The starting design is a 122-residue nanobody modelled against an abortive phage infection protein, which it meets with all three complementarity-determining regions (CDRs) and one framework residue. All structures and binding effects described here are computed estimates, and confirming them would take experiments.

Target sequence: MDEQQATKILDQLRDGEVEEIHIKKDDFLLFRPFLVTRPDFKRFRGIAQRGGDVVYHYLDVARS

Starting design: EVQLVESGGGVVQPGGSLRLSCAASGFTFSNYRMYWYRQAAGIERELIARIRTEGDIYYVDSVKGRFTISRDNSENTMYLQMNSLRAEDTGLYYCASRPRSRQGPKDGGKYWGQGTLVTVSS

Residues are numbered sequentially along each chain, not by an antibody scheme. Binder Arg33, Arg98 and Lys110 form salt bridges with target Glu19, while binder Arg33, Thr53 and Arg100 gather around target Asp60. CDR2 reaches the target stretch from Leu13 to Glu17, and framework Leu47 rests on target Gly16 and Glu17. Both chains have a tyrosine at position 58. Each mutant is built from and compared with the current lead, initially this design.

The first mutant has aspartate in place of Ser101, a CDR3 residue whose backbone hydrogen-bonds to target Asp60. Binding is expected to stay about the same, so the lead stands. The aspartate makes no lasting contact, which suggests that the backbone bond is dispensable.

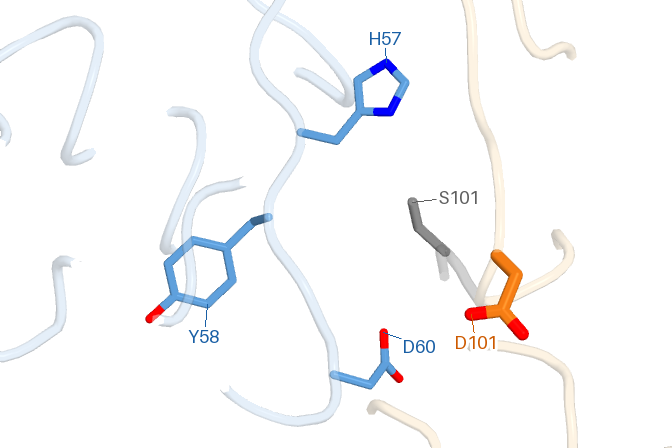
Aspartate (orange) in place of Ser101 (gray), with target His57, Tyr58 and Asp60 (blue). Each close-up shows one of several predicted models, with close polar atoms joined by dashes; the text counts only contacts that most of the models share.

Phenylalanine in place of Glu54, which lies against target Val61 from CDR2, is paired with leucine in place of Ser101, the backbone partner of target Asp60. No appreciable change is expected, and neither is kept. Phe54 covers both Asp60 and Val61, binder Tyr35 settles against target Glu19, and Leu101 finds no consistent partner. The added packing apparently brings little net benefit.

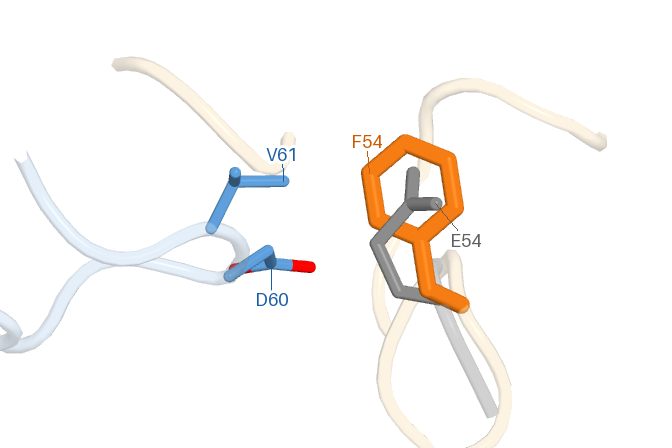
Phenylalanine in place of Glu54, with target Asp60 and Val61.

The next mutant carries asparagine in place of Asp56 in CDR2 and proline in place of Gln103 in CDR3. The aspartate forms a salt bridge with target Arg43, and the glutamine grazes target Arg45. The pair is expected to hurt. The nanobody cannot be placed reliably, perhaps because neutral asparagine gives up the charge pairing or because proline constrains the loop.

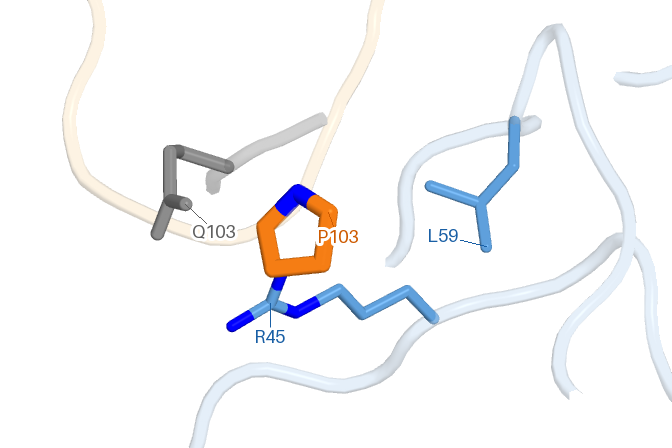
Proline in place of Gln103, overlaid on the lead's pose, with target Arg45 and Leu59.

In CDR2, Arg50 hydrogen-bonds to the backbone of target Arg14 and Asp15, while Pro105 in CDR3 sits against target Ile47 and His57. Lysine in place of Arg50 with aspartate in place of Pro105 is expected to hurt severely. No dependable binding arrangement emerges. Lysine may fail to reproduce arginine's hydrogen bonds, and a carboxylate may suit nonpolar Ile47 poorly, but this mutant cannot separate the two effects.

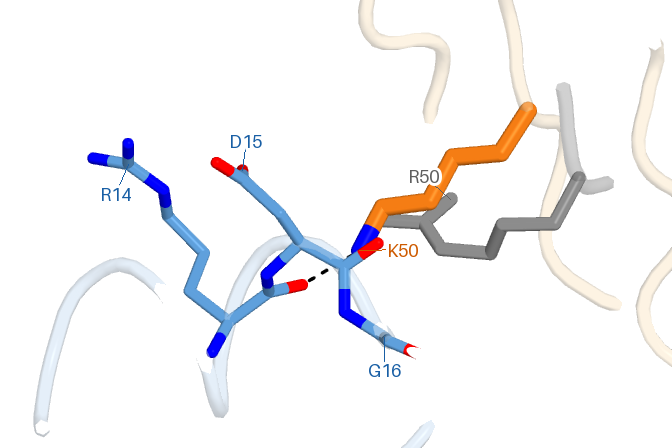
Lysine in place of Arg50, with target Arg14, Asp15 and Gly16.

Serine in place of Thr53 comes with tryptophan in place of Gly104. The CDR2 threonine holds target Asp60 through packing and through backbone and side-chain hydrogen bonds, whereas the CDR3 glycine only brushes target His57. These replacements are expected to hurt greatly, and they leave the complex uncertain. Losing threonine's methyl group could loosen the fit at Asp60, or the bulky indole could crowd CDR3.

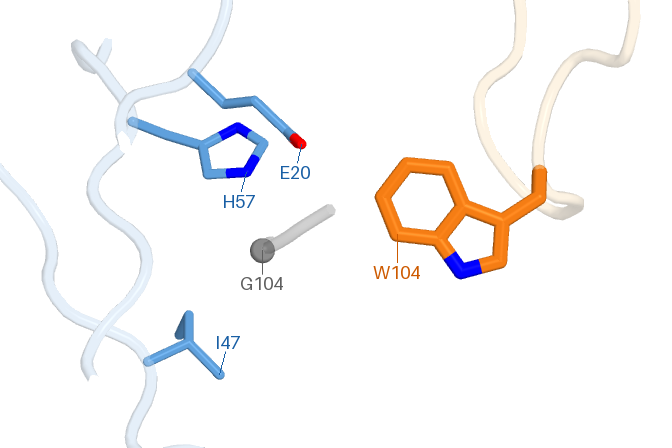
Tryptophan in place of Gly104, overlaid on the lead's pose, with target Glu20, Ile47 and His57.

Arginine in place of Gly104 alters that light contact with target His57 on its own. The expected effect is neutral, and the lead is unchanged. Arg104 skims target Ile47, and binder Tyr35 gains packing against target Glu19. Position 104 seems peripheral enough to accept a long, flexible side chain.

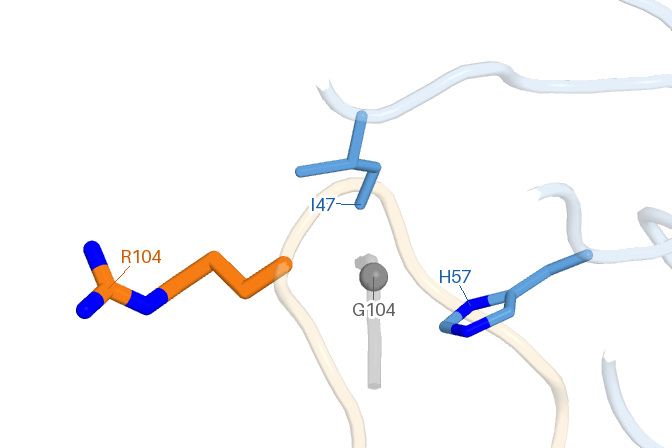
Arginine in place of Gly104, with target Ile47 and His57.

Another mutant combines tryptophan in place of Arg52 with phenylalanine in place of Ser101, whose backbone bonds to target Asp60. The CDR2 arginine hydrogen-bonds to the backbone of target Leu13 and Arg14 and lies against target Tyr58 and Asp60, close to the like charge of target Arg43. The combination is expected to help, and it becomes the current lead. Trp52 rests on target Gly16 and Tyr58, binder Arg50 gains packing against target Asp15, and Phe101 has no stable contact. Exchanging charge repulsion for aromatic packing at position 52 is a plausible reason, although neither replacement is tested alone.

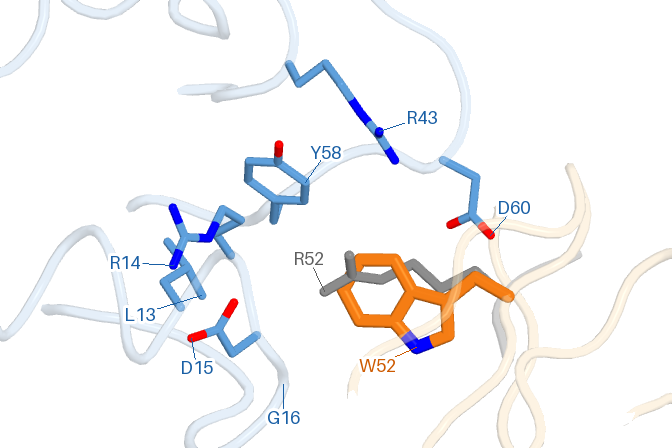
Tryptophan in place of Arg52, with target Leu13 to Gly16, Arg43, Tyr58 and Asp60.

Arg33 in CDR1 forms salt bridges with target Glu19 and Asp60 and hydrogen-bonds to the backbone of target Tyr58. Glycine in place of Arg33 is expected to hurt badly. The mutant has no well-defined position on the target, probably because it lacks the side chain that links the two acidic sites.

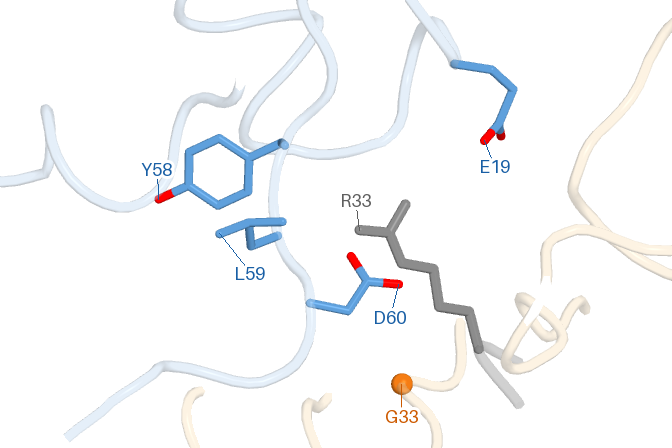
Glycine in place of Arg33, with target Glu19, Tyr58, Leu59 and Asp60.

Glutamate in place of binder Tyr58 is tested with threonine in place of Gly104. This CDR2 tyrosine leans on target Asp15 and hydrogen-bonds to target Glu17, while the glycine has no regular partner in the current lead. Together they are expected to hurt a great deal. No trustworthy complex is available to inspect, but repulsion between the new carboxylate and the two target acids is a likely contributor.

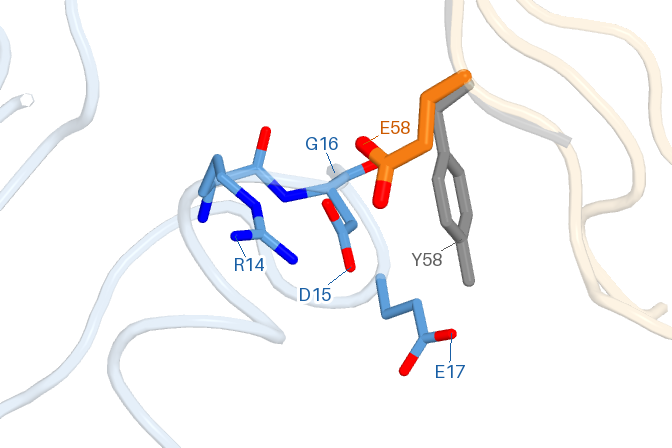
Glutamate in place of binder Tyr58, overlaid on the lead's pose, with target Arg14 to Glu17.

Serine in place of Arg50 changes the residue that bonds to the backbone of target Arg14 and Asp15, and the accompanying proline in place of Gln103 changes one that now lacks a persistent contact. This mutant is expected to hurt binding severely, and its placement is unresolved. Serine is probably too short to reach the target backbone, though the proline may share responsibility.

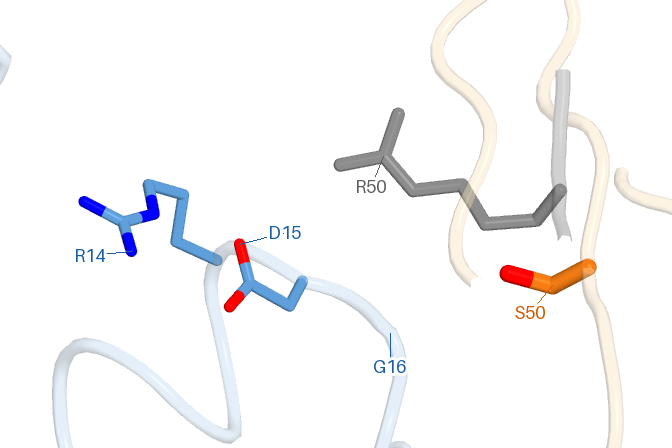
Serine in place of Arg50, with target Arg14, Asp15 and Gly16.

Within CDR3, glutamine in place of Arg98 is combined with glutamate in place of Gly104. The arginine pairs with target Glu19, and the glycine is largely free of the target. The replacements are expected to hurt. Gln98 only just reaches Glu19, binder Tyr35 loses its hydrogen bond to the same residue, and Glu104 remains unengaged. The missing salt bridge is the simplest explanation, although the added negative charge could also matter.

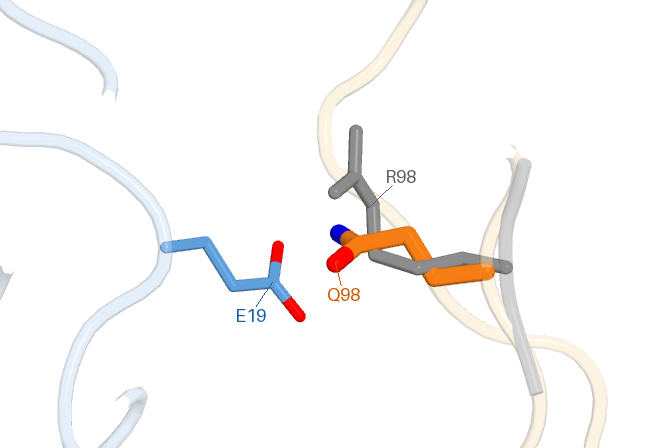
Glutamine in place of Arg98, with target Glu19.

Tyrosine in place of Thr53, a hydrogen-bonding partner of target Asp60, is joined by lysine in place of Gln103, which holds no regular contact. The two are expected to hurt substantially, and modelling yields no convincing complex. A large ring may not fit where the compact threonine meets Asp60, but an effect of the lysine cannot be excluded.

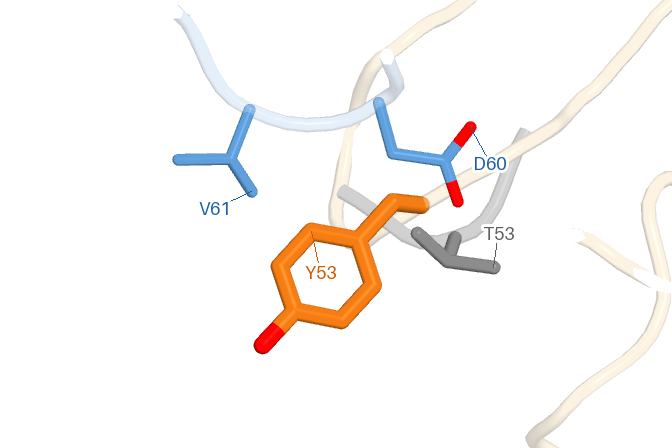
Tyrosine in place of Thr53, with target Asp60 and Val61.

Leucine in place of binder Tyr58 puts a nonpolar side chain where the phenol meets target Asp15 and Glu17. It is expected to hurt. Leu58 lies against target Arg14 and Asp15 but forms no hydrogen bond. Its binder neighbors shift too: despite some new packing, Tyr35 loses its bond to target Glu19, and Arg50 loses its bond to target Asp15 and approaches target Arg43. This acidic patch appears to prefer a hydrogen-bond donor.

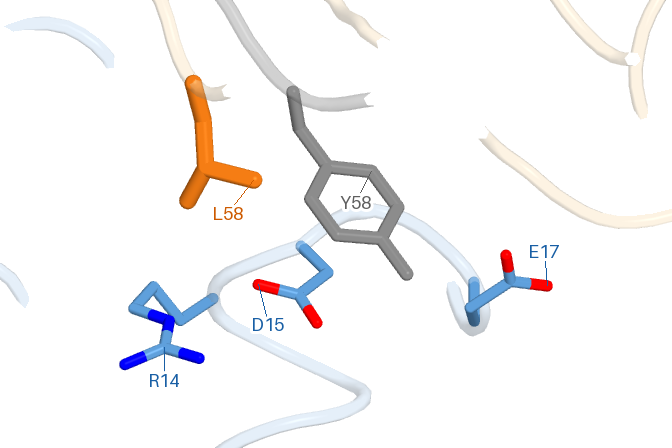
Leucine in place of binder Tyr58, with target Arg14, Asp15 and Glu17.

With tyrosine in place of Trp52, a smaller ring occupies the position that contacts target Gly16 and Tyr58. This replacement is expected to help and is carried into the current lead. Tyr52 keeps the packing against target Tyr58 but not Gly16, and binder Tyr35 loses its hydrogen bond to target Glu19. The contacts do not explain the gain.

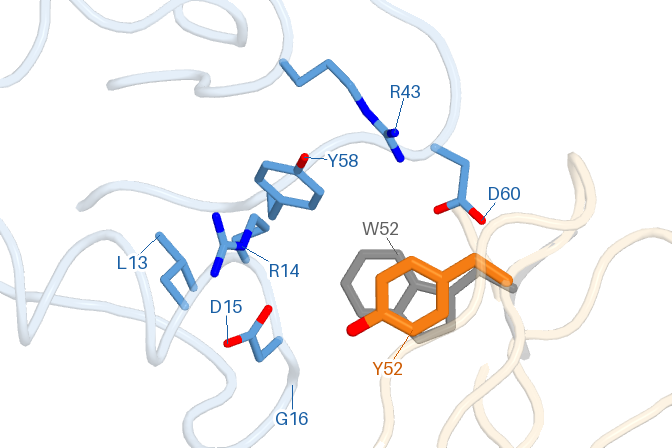
Tyrosine in place of Trp52, with target Leu13 to Gly16, Arg43, Tyr58 and Asp60.

Histidine in place of binder Tyr58 again changes the partner of target Asp15 and Glu17. It is expected to make little difference and is not adopted. His58 both touches and hydrogen-bonds to Asp15, so a bond to one acid may compensate for losing the bond to the other.

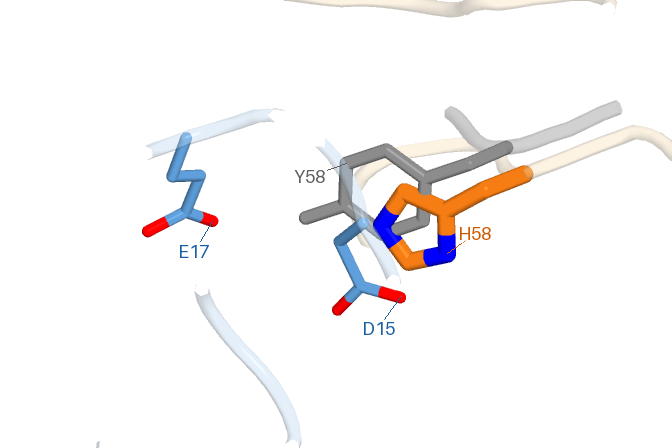
Histidine in place of binder Tyr58, with target Asp15 and Glu17.

Lysine in place of Arg50, now as a single replacement, keeps the positive charge of the residue that bonds to the backbone of target Arg14 and Asp15. It is expected to hurt sharply, leaving no reliable binding geometry. Charge alone seems insufficient here: the site probably depends on the reach and multiple hydrogen-bond donors of arginine's guanidinium group, which neither lysine nor serine matches.

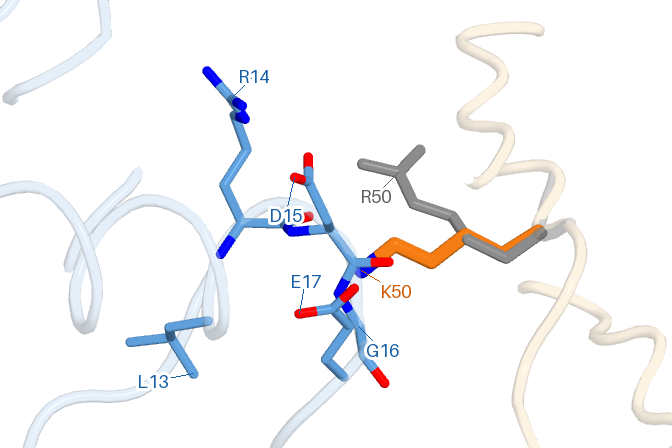
Lysine in place of Arg50, overlaid on the lead's pose, with target Leu13 to Glu17.

Lysine in place of Tyr35 is paired with arginine in place of binder Tyr58. In the current lead, Tyr35 of CDR1 only grazes target Gly16 and Glu19, while Tyr58 rests on target Asp15 and bonds to target Glu17. The pair is expected to help greatly and becomes the current lead. Lys35 forms a salt bridge with Glu19 and a hydrogen bond to the Gly16 backbone. Arg58 forms a salt bridge with Asp15 and lies against target Arg14 despite their like charges. In CDR3, Phe101 gains packing against target Ile47 and Arg45, while Arg102 gives up contacts with target Glu20 and His57. Better charge complementarity is the likely reason, though the share of each replacement is unknown.

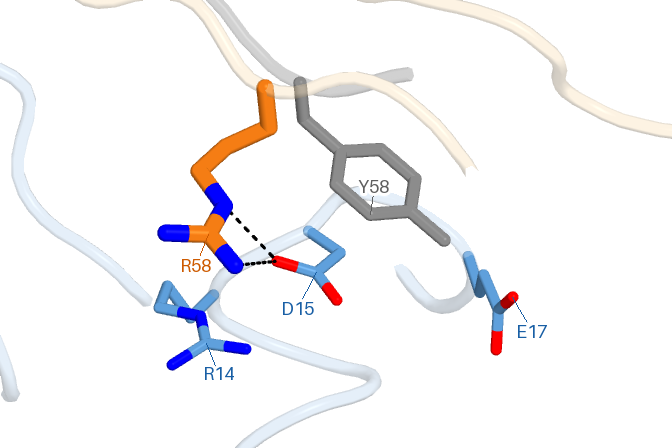
Arginine in place of binder Tyr58, with target Arg14, Asp15 and Glu17.

This mutant is the best design overall and is predicted to bind far better than the start. It carries lysine in place of Tyr35, tyrosine in place of Arg52, arginine in place of Tyr58 and phenylalanine in place of Ser101, and its interface is modelled with confidence.

Final design: EVQLVESGGGVVQPGGSLRLSCAASGFTFSNYRMKWYRQAAGIERELIARIYTEGDIRYVDSVKGRFTISRDNSENTMYLQMNSLRAEDTGLYYCASRPRFRQGPKDGGKYWGQGTLVTVSS

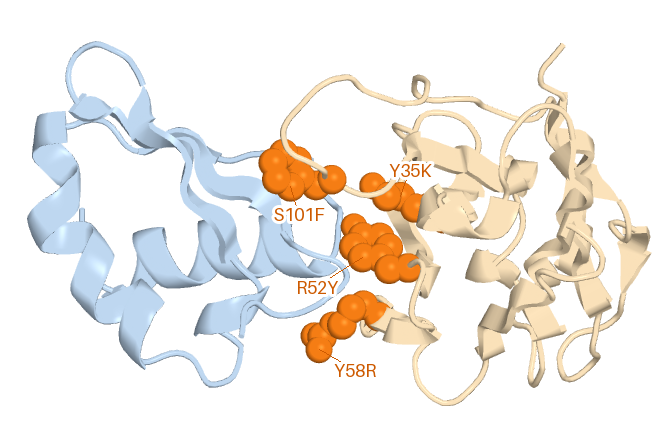
The final complex, with the target in pale blue, the binder in pale orange and the side chains that differ from the start as orange spheres.

Against this target, the predictions favor a binder that meets the acidic loop residues Asp15, Glu19 and Asp60 with positive charges and hydrogen-bond donors. Single replacements give the clearest support to binder Arg33, which spans two of those acids, and Arg50, which grips the target backbone. Paired replacements support lysine at 35 and arginine at 98 facing Glu19, arginine at 58 facing Asp15, and a compact threonine at 53 facing Asp60. Near target Arg43 the preference shifts to aspartate at binder position 56 and an uncharged ring at 52, with tyrosine ahead of tryptophan. Binder positions 54 and 101 appear more tolerant, although phenylalanine at 101 can cover the target surface around Ile47. The predictions argue against removing the Arg33 side chain, exchanging Arg50 even for lysine, or putting leucine at 58. Less directly, they also disfavor an acid at 58, changes to Thr53, and neutralizing Asp56 or Arg98.